Biochemist: The target is a bacterial CCA-adding enzyme C-terminal domain-containing protein.

Its sequence is: MRLSGDLRDYLMKLTRLHLRPIALAGEGVTDSAVRRLMREAGEDVDDLMILCRADITTKQVARQARYMANFERVEVLMADVMVRDEMRAFQSPVRGDEIMAVCGIEPGPVVGRLKTAIEEAILEGQIENTHAAALAYLHEIKDGIINAGD

The starting minibinder is: SSPAERAEFITELPGKLRQLADEWAAAEAAGTGTLDEVIDRVFAGDNPHLRRAGRQLKRMPDHDVQEILAGLQ

This is the structural model for those sequences.
Amino acid sequence: MRLSGDLRDYLMKLTRLHLRPIALAGEGVTDSAVRRLMREAGEDVDDLMILCRADITTKQVARQARYMANFERVEVLMADVMVRDEMRAFQSPVRGDEIMAVCGIEPGPVVGRLKTAIEEAILEGQIENTHAAALAYLHEIKDGIINAGD
Amino acid sequence: SSPAERAEFITELPGKLRQLADEWAAAEAAGTGTLDEVIDRVFAGDNPHLRRAGRQLKRMPDHDVQEILAGLQ
């Protein structure tokens, strides 16, 4: 696991960062502040968030609710940033012009629906992000979507 | 190692490091024991990740351990 080779750096990194999530949660916490935290935490971001949540429970009871609310605000924004970055980086292995050629259809909303269906299947892990898997899936779904659009 | 043992380790780590800081400060003030002995006591137990963390802390230069402990205070 991530703990086996470089535990010193892991402990120092997480200790240095462990207060950052609740400190960022002022009004106006931004995508850039969250992205910087994610970059500094690197592959340890999930562990950092677990550790920060656990650390809040060791604080004085009067402060725990405020710290937890701050932490959860950052957690939500971080999840939103991750999803948006994943969607922005994602590129479908099958283009619209190929969908038109394979299905024998003209440009229009049906091409968009087919492309979206393929992209959702890849993102949900139903098919692999490869050209071959996407084409096989296109053939499975094309008649249903084309005919429904009529 | 199991996902449950890793999750337990991460969850307990802040408390264990605070315990280490407190016990070492007390031992240092009393002039008794060594940092390694306090580490061994605090990180004892059945969780293999906690035991490994204790072994790694003993291998680190003292100033790195002190930086970790200071970051929690």
């Amino acid at each position: 696991m991530r703990l086996s080779g470089d535990l010193r750096d892991y402990l120092m990194k997480l200790t240095r960062l462990h207060l950052r999530p609740i400190a960022l949660a002022g009004e106006g916490v931004t995508d850039s502040a969250v992205r910087r935290l994610m970059r500094e935490a690197g592959e340890d971001v999930d562990d950092l968030m677990i550790l920060c949540r656990a650390d809040i429970t060791t604080k004085q009871v009067a402060r725990q609710a405020r710290y937890m609310a701050n932490f959860e605000r950052v957690e939500v924004l971080m999840a939103d940033v991750m999803v948006r970055d994943e969607m922005r980086a994602f590129q479908s292995p099958v283009r619209g012009d190929e969908i038109m050629a394979v299905c024998g259809i003209e440009p229009g909303p049906v091409v968009g629906r087919l492309k979206t269906a393929i992209e959702e299947a890849i993102l949900e892990g139903q098919i692999e992000n490869t050209h071959a898997a996407a084409l096989a899936y296109l053939h499975e779904i094309k008649d249903g979507i084309i005919n429904a659009g009529d | 190692s199991s996902p449950a043992e890793r999750a337990e380790f991460i969850t307990e780590l802040p408390g264990k490091l605070r315990q280490l800081a407190d016990e070492w400060a007390a031992a240092e003030a009393a002039g008794t024991g060594t940092l390694d002995e306090v580490i061994d006591r605090v990180f004892a137990g059945d969780n293999p990740h906690l035991r490994r963390a204790g072994r790694q802390l003993k291998r680190m230069p003292d100033h790195d351990v002190q930086e970790i402990l200071a970051g929690l205070q």

Structural biologist: All the structures and binding outcomes here are computational predictions, and none has been measured.

Biochemist: What does T11A/E67M/I68H do to the binder?

Structural biologist: Predicted binding is reduced, so the starting design remains our baseline. Neither it nor the mutant can be placed reliably on the target, which leaves no contacts to explain the loss.

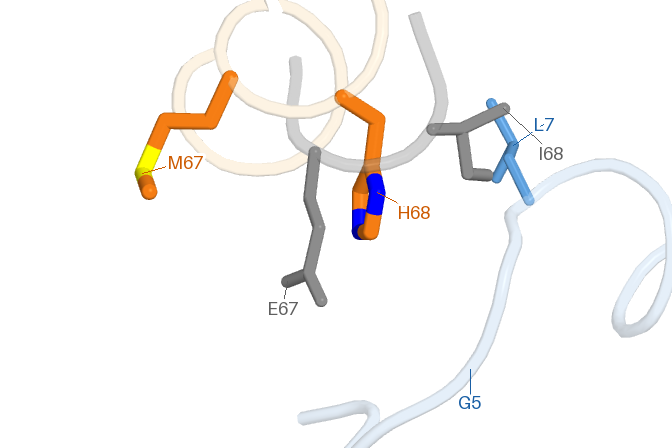
I68H and E67M near target Gly5 and Leu7, with the old binder laid onto the new pose, old side chains in gray, new ones in orange and target residues in blue. Here and below, any dashes link polar atoms that lie close in one sampled model; the discussion ignores those that don't recur across predictions.

Biochemist: And Q56V/I68A/G71A?

Structural biologist: That combination is computed to be unfavorable. It alters helices 3 and 4 together, and the binding mode is still uncertain, so I can't single out one mutation.

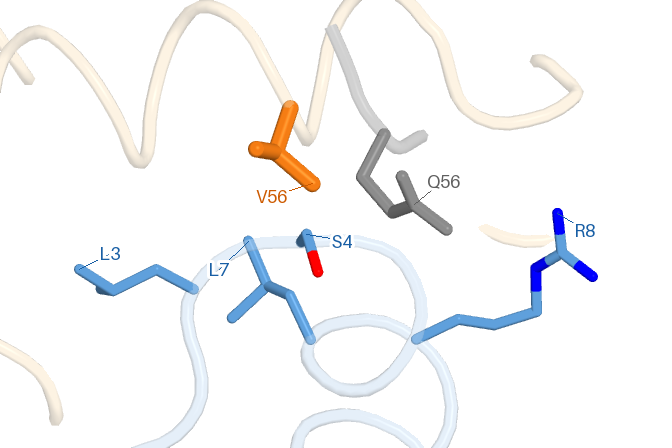
Q56V with target Leu3, Ser4, Leu7 and Arg8.

Biochemist: What about E67N?

Structural biologist: Predicted binding is essentially unchanged. Swapping a negative charge on helix 4 for a shorter, neutral amide leaves the binder's placement unresolved.

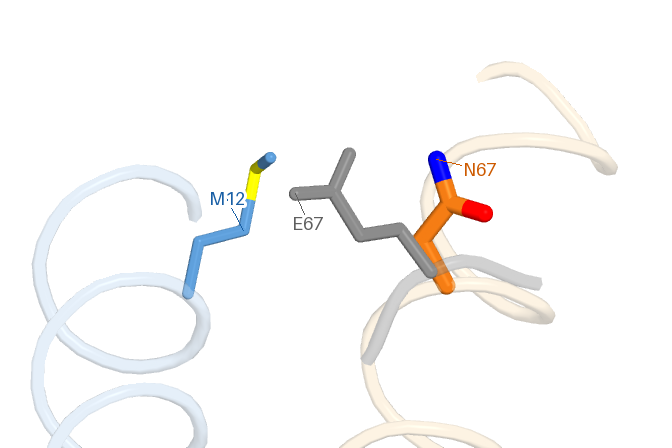
E67N beside target Met12.

Biochemist: How does F9Y fare?

Structural biologist: It is computed to be about neutral. The aromatic ring on helix 1 gains a hydroxyl, but no dependable interface emerges.

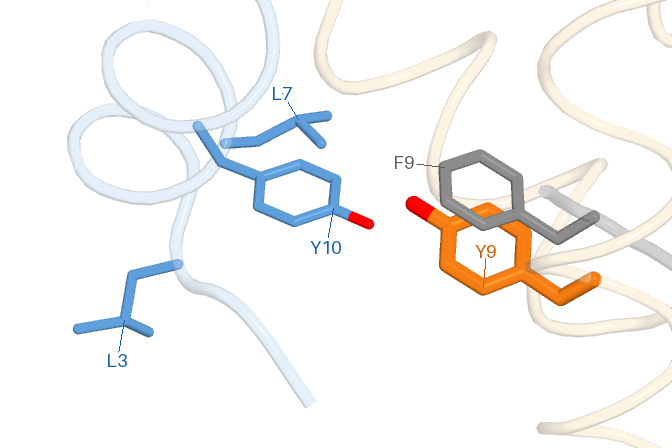
F9Y with target Leu3, Leu7 and Tyr10.

Biochemist: And R18M, on the same helix?

Structural biologist: Predicted binding stays much the same. A flexible hydrophobic side chain replaces a positive one, and the complex remains too uncertain to interpret.

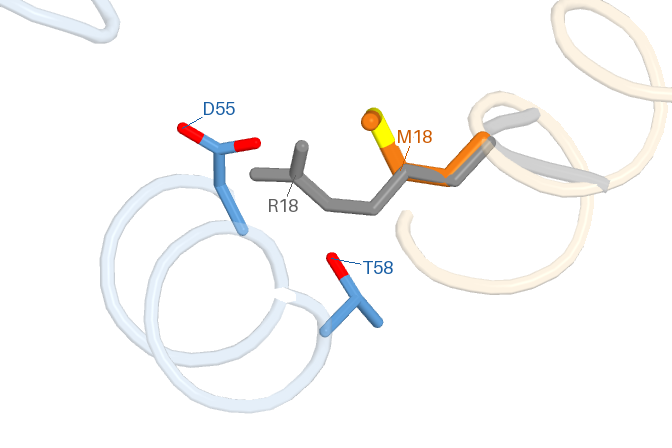
R18M near target Asp55 and Thr58, with the old binder laid onto the new pose.

Biochemist: What happens with Q56N?

Structural biologist: Again, predicted binding is about unchanged. Asparagine keeps the polar amide at this helix 3 position, one carbon shorter, and the binder still has no clear site.

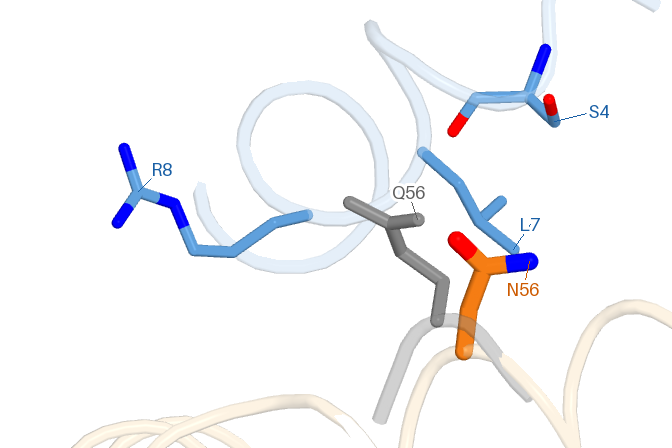
Q56N with target Ser4, Leu7 and Arg8.

Biochemist: What does A53W do?

Structural biologist: It makes no appreciable difference to predicted binding. The model does now place the binder, with the tryptophan on helix 3 against target Leu7, Tyr10 and Leu11. A large ring plausibly suits that hydrophobic patch, but the contact brings no overall gain, and the mutation is not kept.

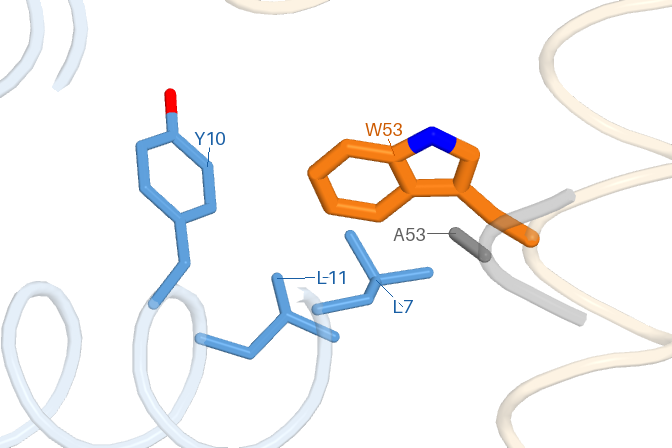
A53W with target Leu7, Tyr10 and Leu11.

Biochemist: And Q56V on its own?

Structural biologist: Predicted binding is improved, and this mutant becomes the baseline. Where the starting design has no settled placement, binder Val56 now rests against target Leu7 and Arg8. Since asparagine is neutral here, the likely benefit is a nonpolar surface that suits the leucine and the arginine's hydrocarbon stem. The same valine appears in Q56V/I68A/G71A, which suggests that one or both alanines account for that loss.

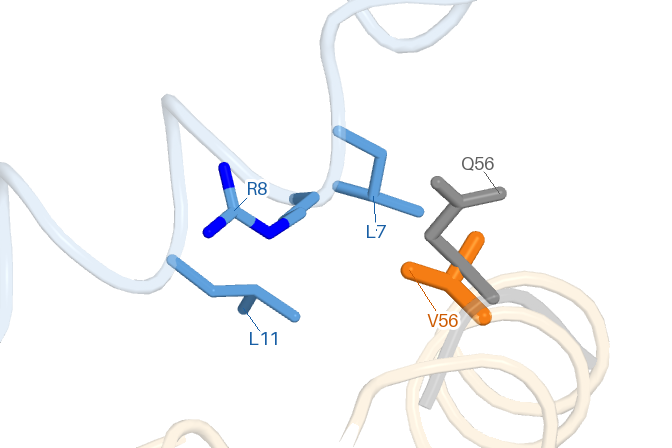
Q56V with target Leu7, Arg8 and Leu11.

Biochemist: From that baseline, what about G71Q?

Structural biologist: It is predicted to boost binding and is carried forward. Gly71, on binder helix 4, only grazes target Thr15 and His18. Glutamine reaches target Arg16, lying against it and hydrogen bonding to its backbone. That added reach seems to outweigh a lost contact between binder Glu67 and target Met12.

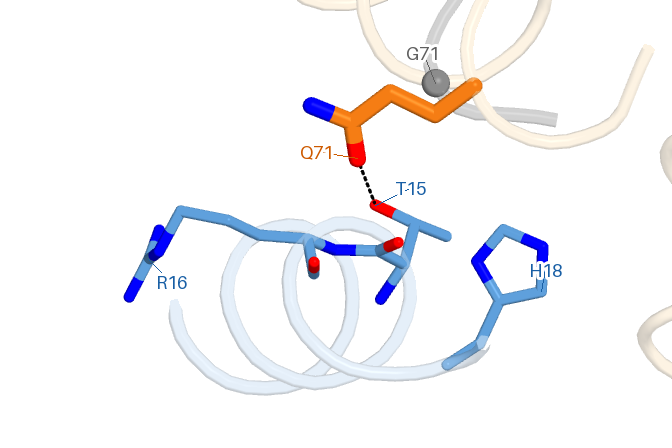
G71Q with target Thr15, Arg16 and His18.

Biochemist: How does M60G turn out?

Structural biologist: Predicted binding is sharply reduced, so methionine stays. Binder Met60 extends from a loop onto target Arg8 and Met12, and with glycine the binder no longer docks convincingly. Losing that hydrophobic packing is the probable cause, though glycine may also loosen the loop.

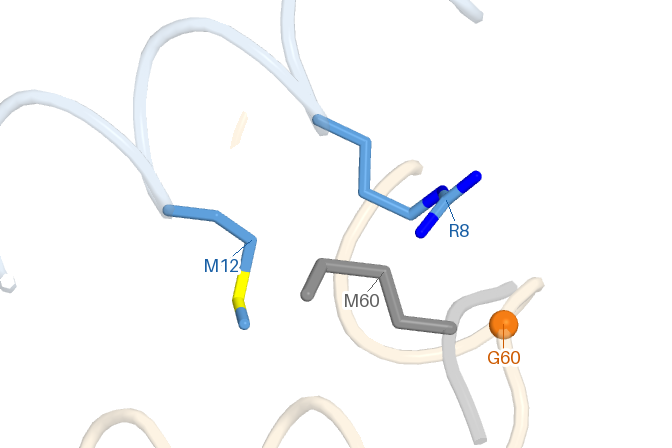
M60G with target Arg8 and Met12.

Biochemist: And L13H?

Structural biologist: Predicted binding is roughly unchanged, and the baseline stands. Leu13, on binder helix 1, contacts target Leu11 and Leu51, whereas the more polar histidine finds no lasting partner. The binder shifts: its Ile10 and Pro14 leave target Leu51, its Arg6 and Ile10 meet target Tyr10, and Arg6 moves its salt bridge from target Asp47 to Asp44. The new contacts may offset the lost ones.

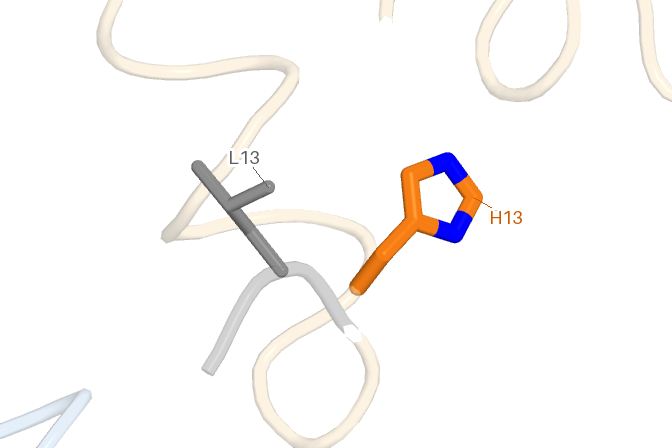
L13H, with the old binder laid onto the new pose and no target residue near enough to draw.

Biochemist: What comes of T11V?

Structural biologist: It is computed to be favorable and joins the baseline. On helix 1, both threonine and valine just brush target Ile50 and Ala54, so the contacts don't explain the gain. Replacing a hydroxyl with a methyl may suit those nonpolar neighbors better.

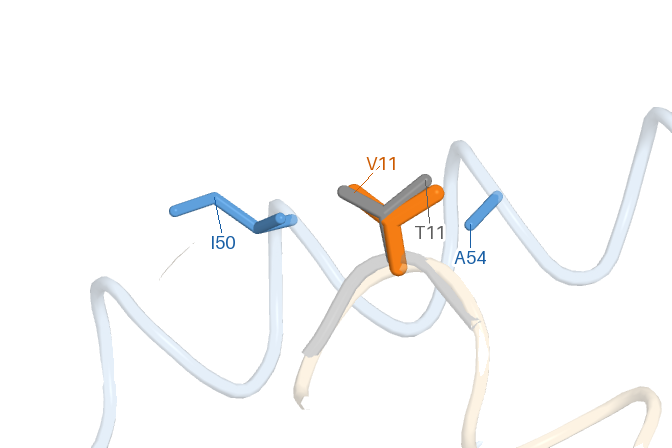
T11V with target Ile50 and Ala54.

Biochemist: What about A44S?

Structural biologist: Predicted binding holds about level, and alanine is retained. Neither side chain engages the target consistently from this binder loop, which fits the lack of effect.

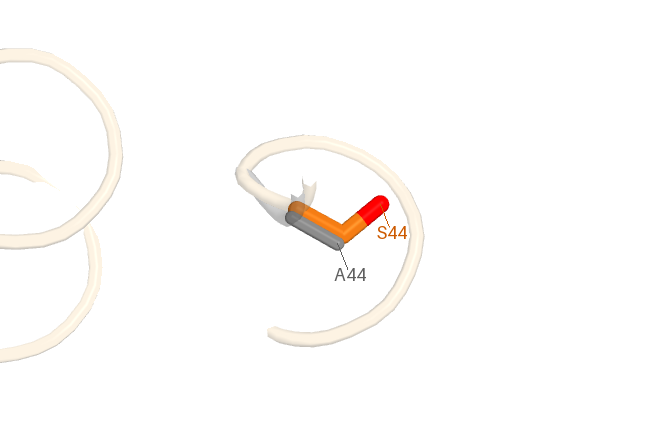
A44S, with no target residue near enough to draw.

Biochemist: And I10V/P14A/R55E?

Structural biologist: Together they improve predicted binding, and all three are kept. On binder helix 1, Val10 preserves isoleucine's contacts with target Asp47, Ile50 and Leu51, while Ala14 keeps proline's contact with target Leu51 but loses Asp55. Binder position 55, on helix 3, has no stable contact as arginine or glutamate. Removing a proline could steady helix 1, and the charge reversal could act at a distance, but no mutant separates these effects.

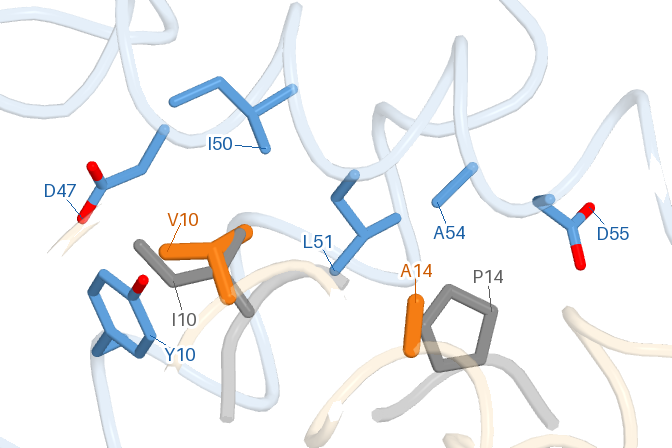
I10V and P14A with target Tyr10, Asp47, Ile50, Leu51, Ala54 and Asp55.

Biochemist: What does L17W do?

Structural biologist: It is predicted to diminish binding greatly and is dropped. Leu17, on binder helix 1, only skims target Leu11 and Thr15. Tryptophan presses against both and against target Leu51, but binder Ala14, Val56 and Ile68 lose their respective contacts with target Leu51, Ser4 and Leu11. I infer that the bulky ring acts as a wedge, making its own contacts at the expense of three helices.

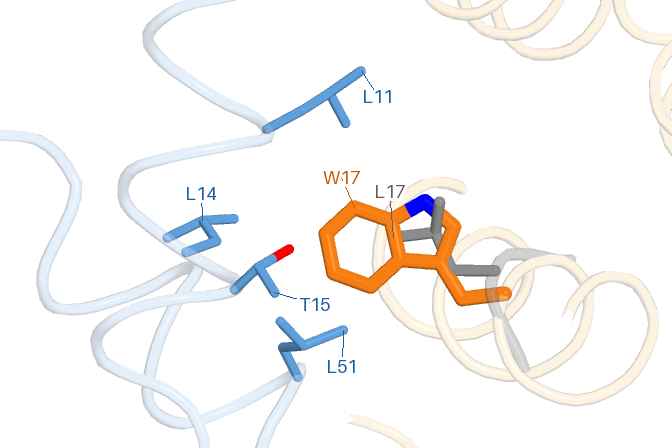
L17W with target Leu11, Leu14, Thr15 and Leu51.

Biochemist: And K16A, next door?

Structural biologist: Predicted binding is improved, giving a new baseline. Neither lysine nor alanine holds a contact with the target, so the effect is presumably indirect. Binder Arg52 gains a hydrogen bond to the backbone of target Leu3, and alanine generally favors helices, but how the gain arises is uncertain.

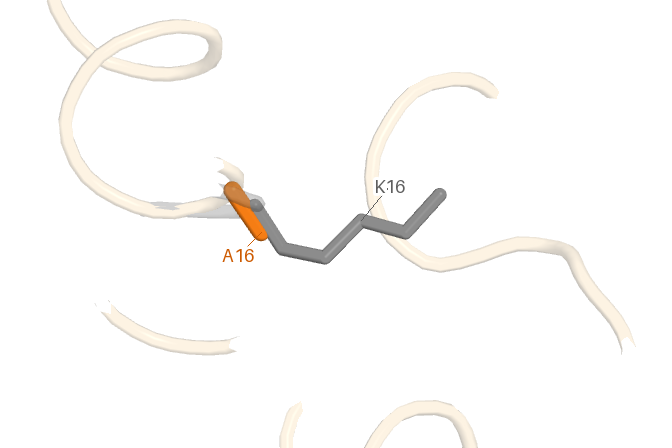
K16A, with no target residue within drawing distance.

Biochemist: How about R6A/L57F/Q71V?

Structural biologist: The trio is computed to be unfavorable and is left out. Binder Ala6 cannot form arginine's salt bridge with target Asp47. Binder Val71 keeps glutamine's contact with target Thr15 but loses Arg16, while Phe57, on binder helix 3, meets target Leu11 as leucine does.

Elsewhere, binder Leu13, Ala14 and Val56 gain contacts with target Leu51, Ala54 and Leu11, respectively. However, binder Ala14 leaves target Leu51, binder Glu67 leaves target Met12, and binder Arg52 loses its hydrogen bond. The lost polar interactions may matter, but the blame can't be assigned to one mutation.

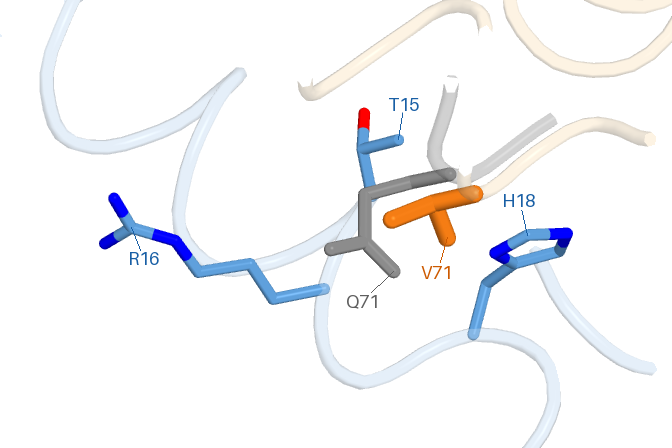
Q71V with target Thr15, Arg16 and His18.

Biochemist: And V11P?

Structural biologist: Predicted binding is reduced, so valine stays. Binder Val11 now sits against target Ala54, whereas proline touches target Ile50 instead, and binder Leu72 parts from target Thr15. Proline lacks the backbone hydrogen that helical bonding needs, so it may distort helix 1 and disturb the wider fit.

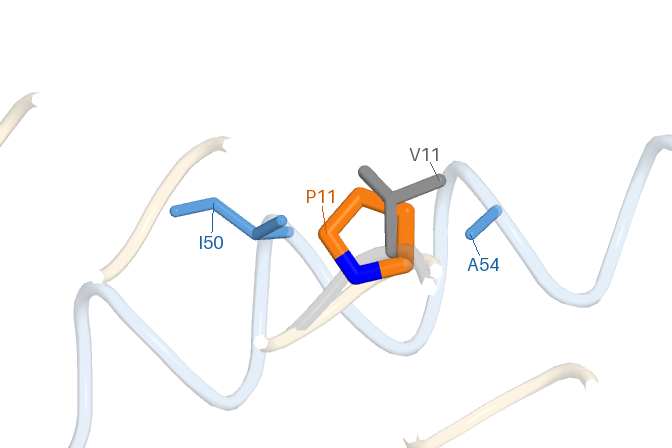
V11P with target Ile50 and Ala54.

Biochemist: Which design comes out best overall?

Structural biologist: The one carrying I10V/T11V/P14A/K16A/R55E/Q56V/G71Q. Its predicted binding is greatly improved over the start, and its interface is modelled with confidence.

Its sequence is: SSPAERAEFVVELAGALRQLADEWAAAEAAGTGTLDEVIDRVFAGDNPHLRRAGEVLKRMPDHDVQEILAQLQ

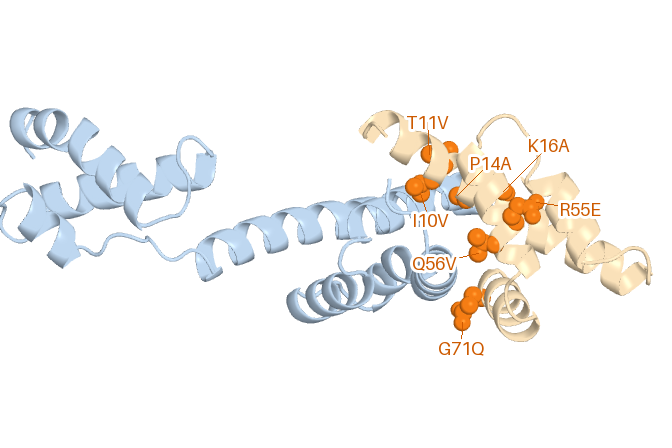
The final complex, with the target in pale blue, the binder in pale orange and side chains that differ from the start as orange spheres.

Biochemist: So what does this target want from a binder?

Structural biologist: The predictions favor a hydrophobic center with polar contacts around it. The clearest evidence is for a compact nonpolar side chain at binder position 56, against target Leu7 and Arg8, and for methionine at 60, over target Arg8 and Met12. Binder Leu13, Leu57 and Ile68 gather around target Leu11, although histidine is tolerated at 13. On helix 1, the small nonpolar Val10, Val11 and Ala14 cover target Ile50, Leu51 and Ala54.

At the edge, glutamine is favored over glycine at binder position 71. It lies against target Thr15 and Arg16, though its earlier hydrogen bond is absent from the final model. Binder Arg6, Arg18 and Asp64 form salt bridges with target Asp47, Asp55 and Arg8, respectively, and binder Arg52 bonds to the backbone of target Leu3. None of those four is tested alone in a well-defined complex, and Arg18 also sits near the like charge of target Lys59.

The predictions argue against glycine at binder position 60, tryptophan's bulk at 17 and proline at 11. They favor side chains that fit without crowding their neighbors and, more tentatively, helix-friendly residues along helix 1, even where they make no direct contact, as with Ala16.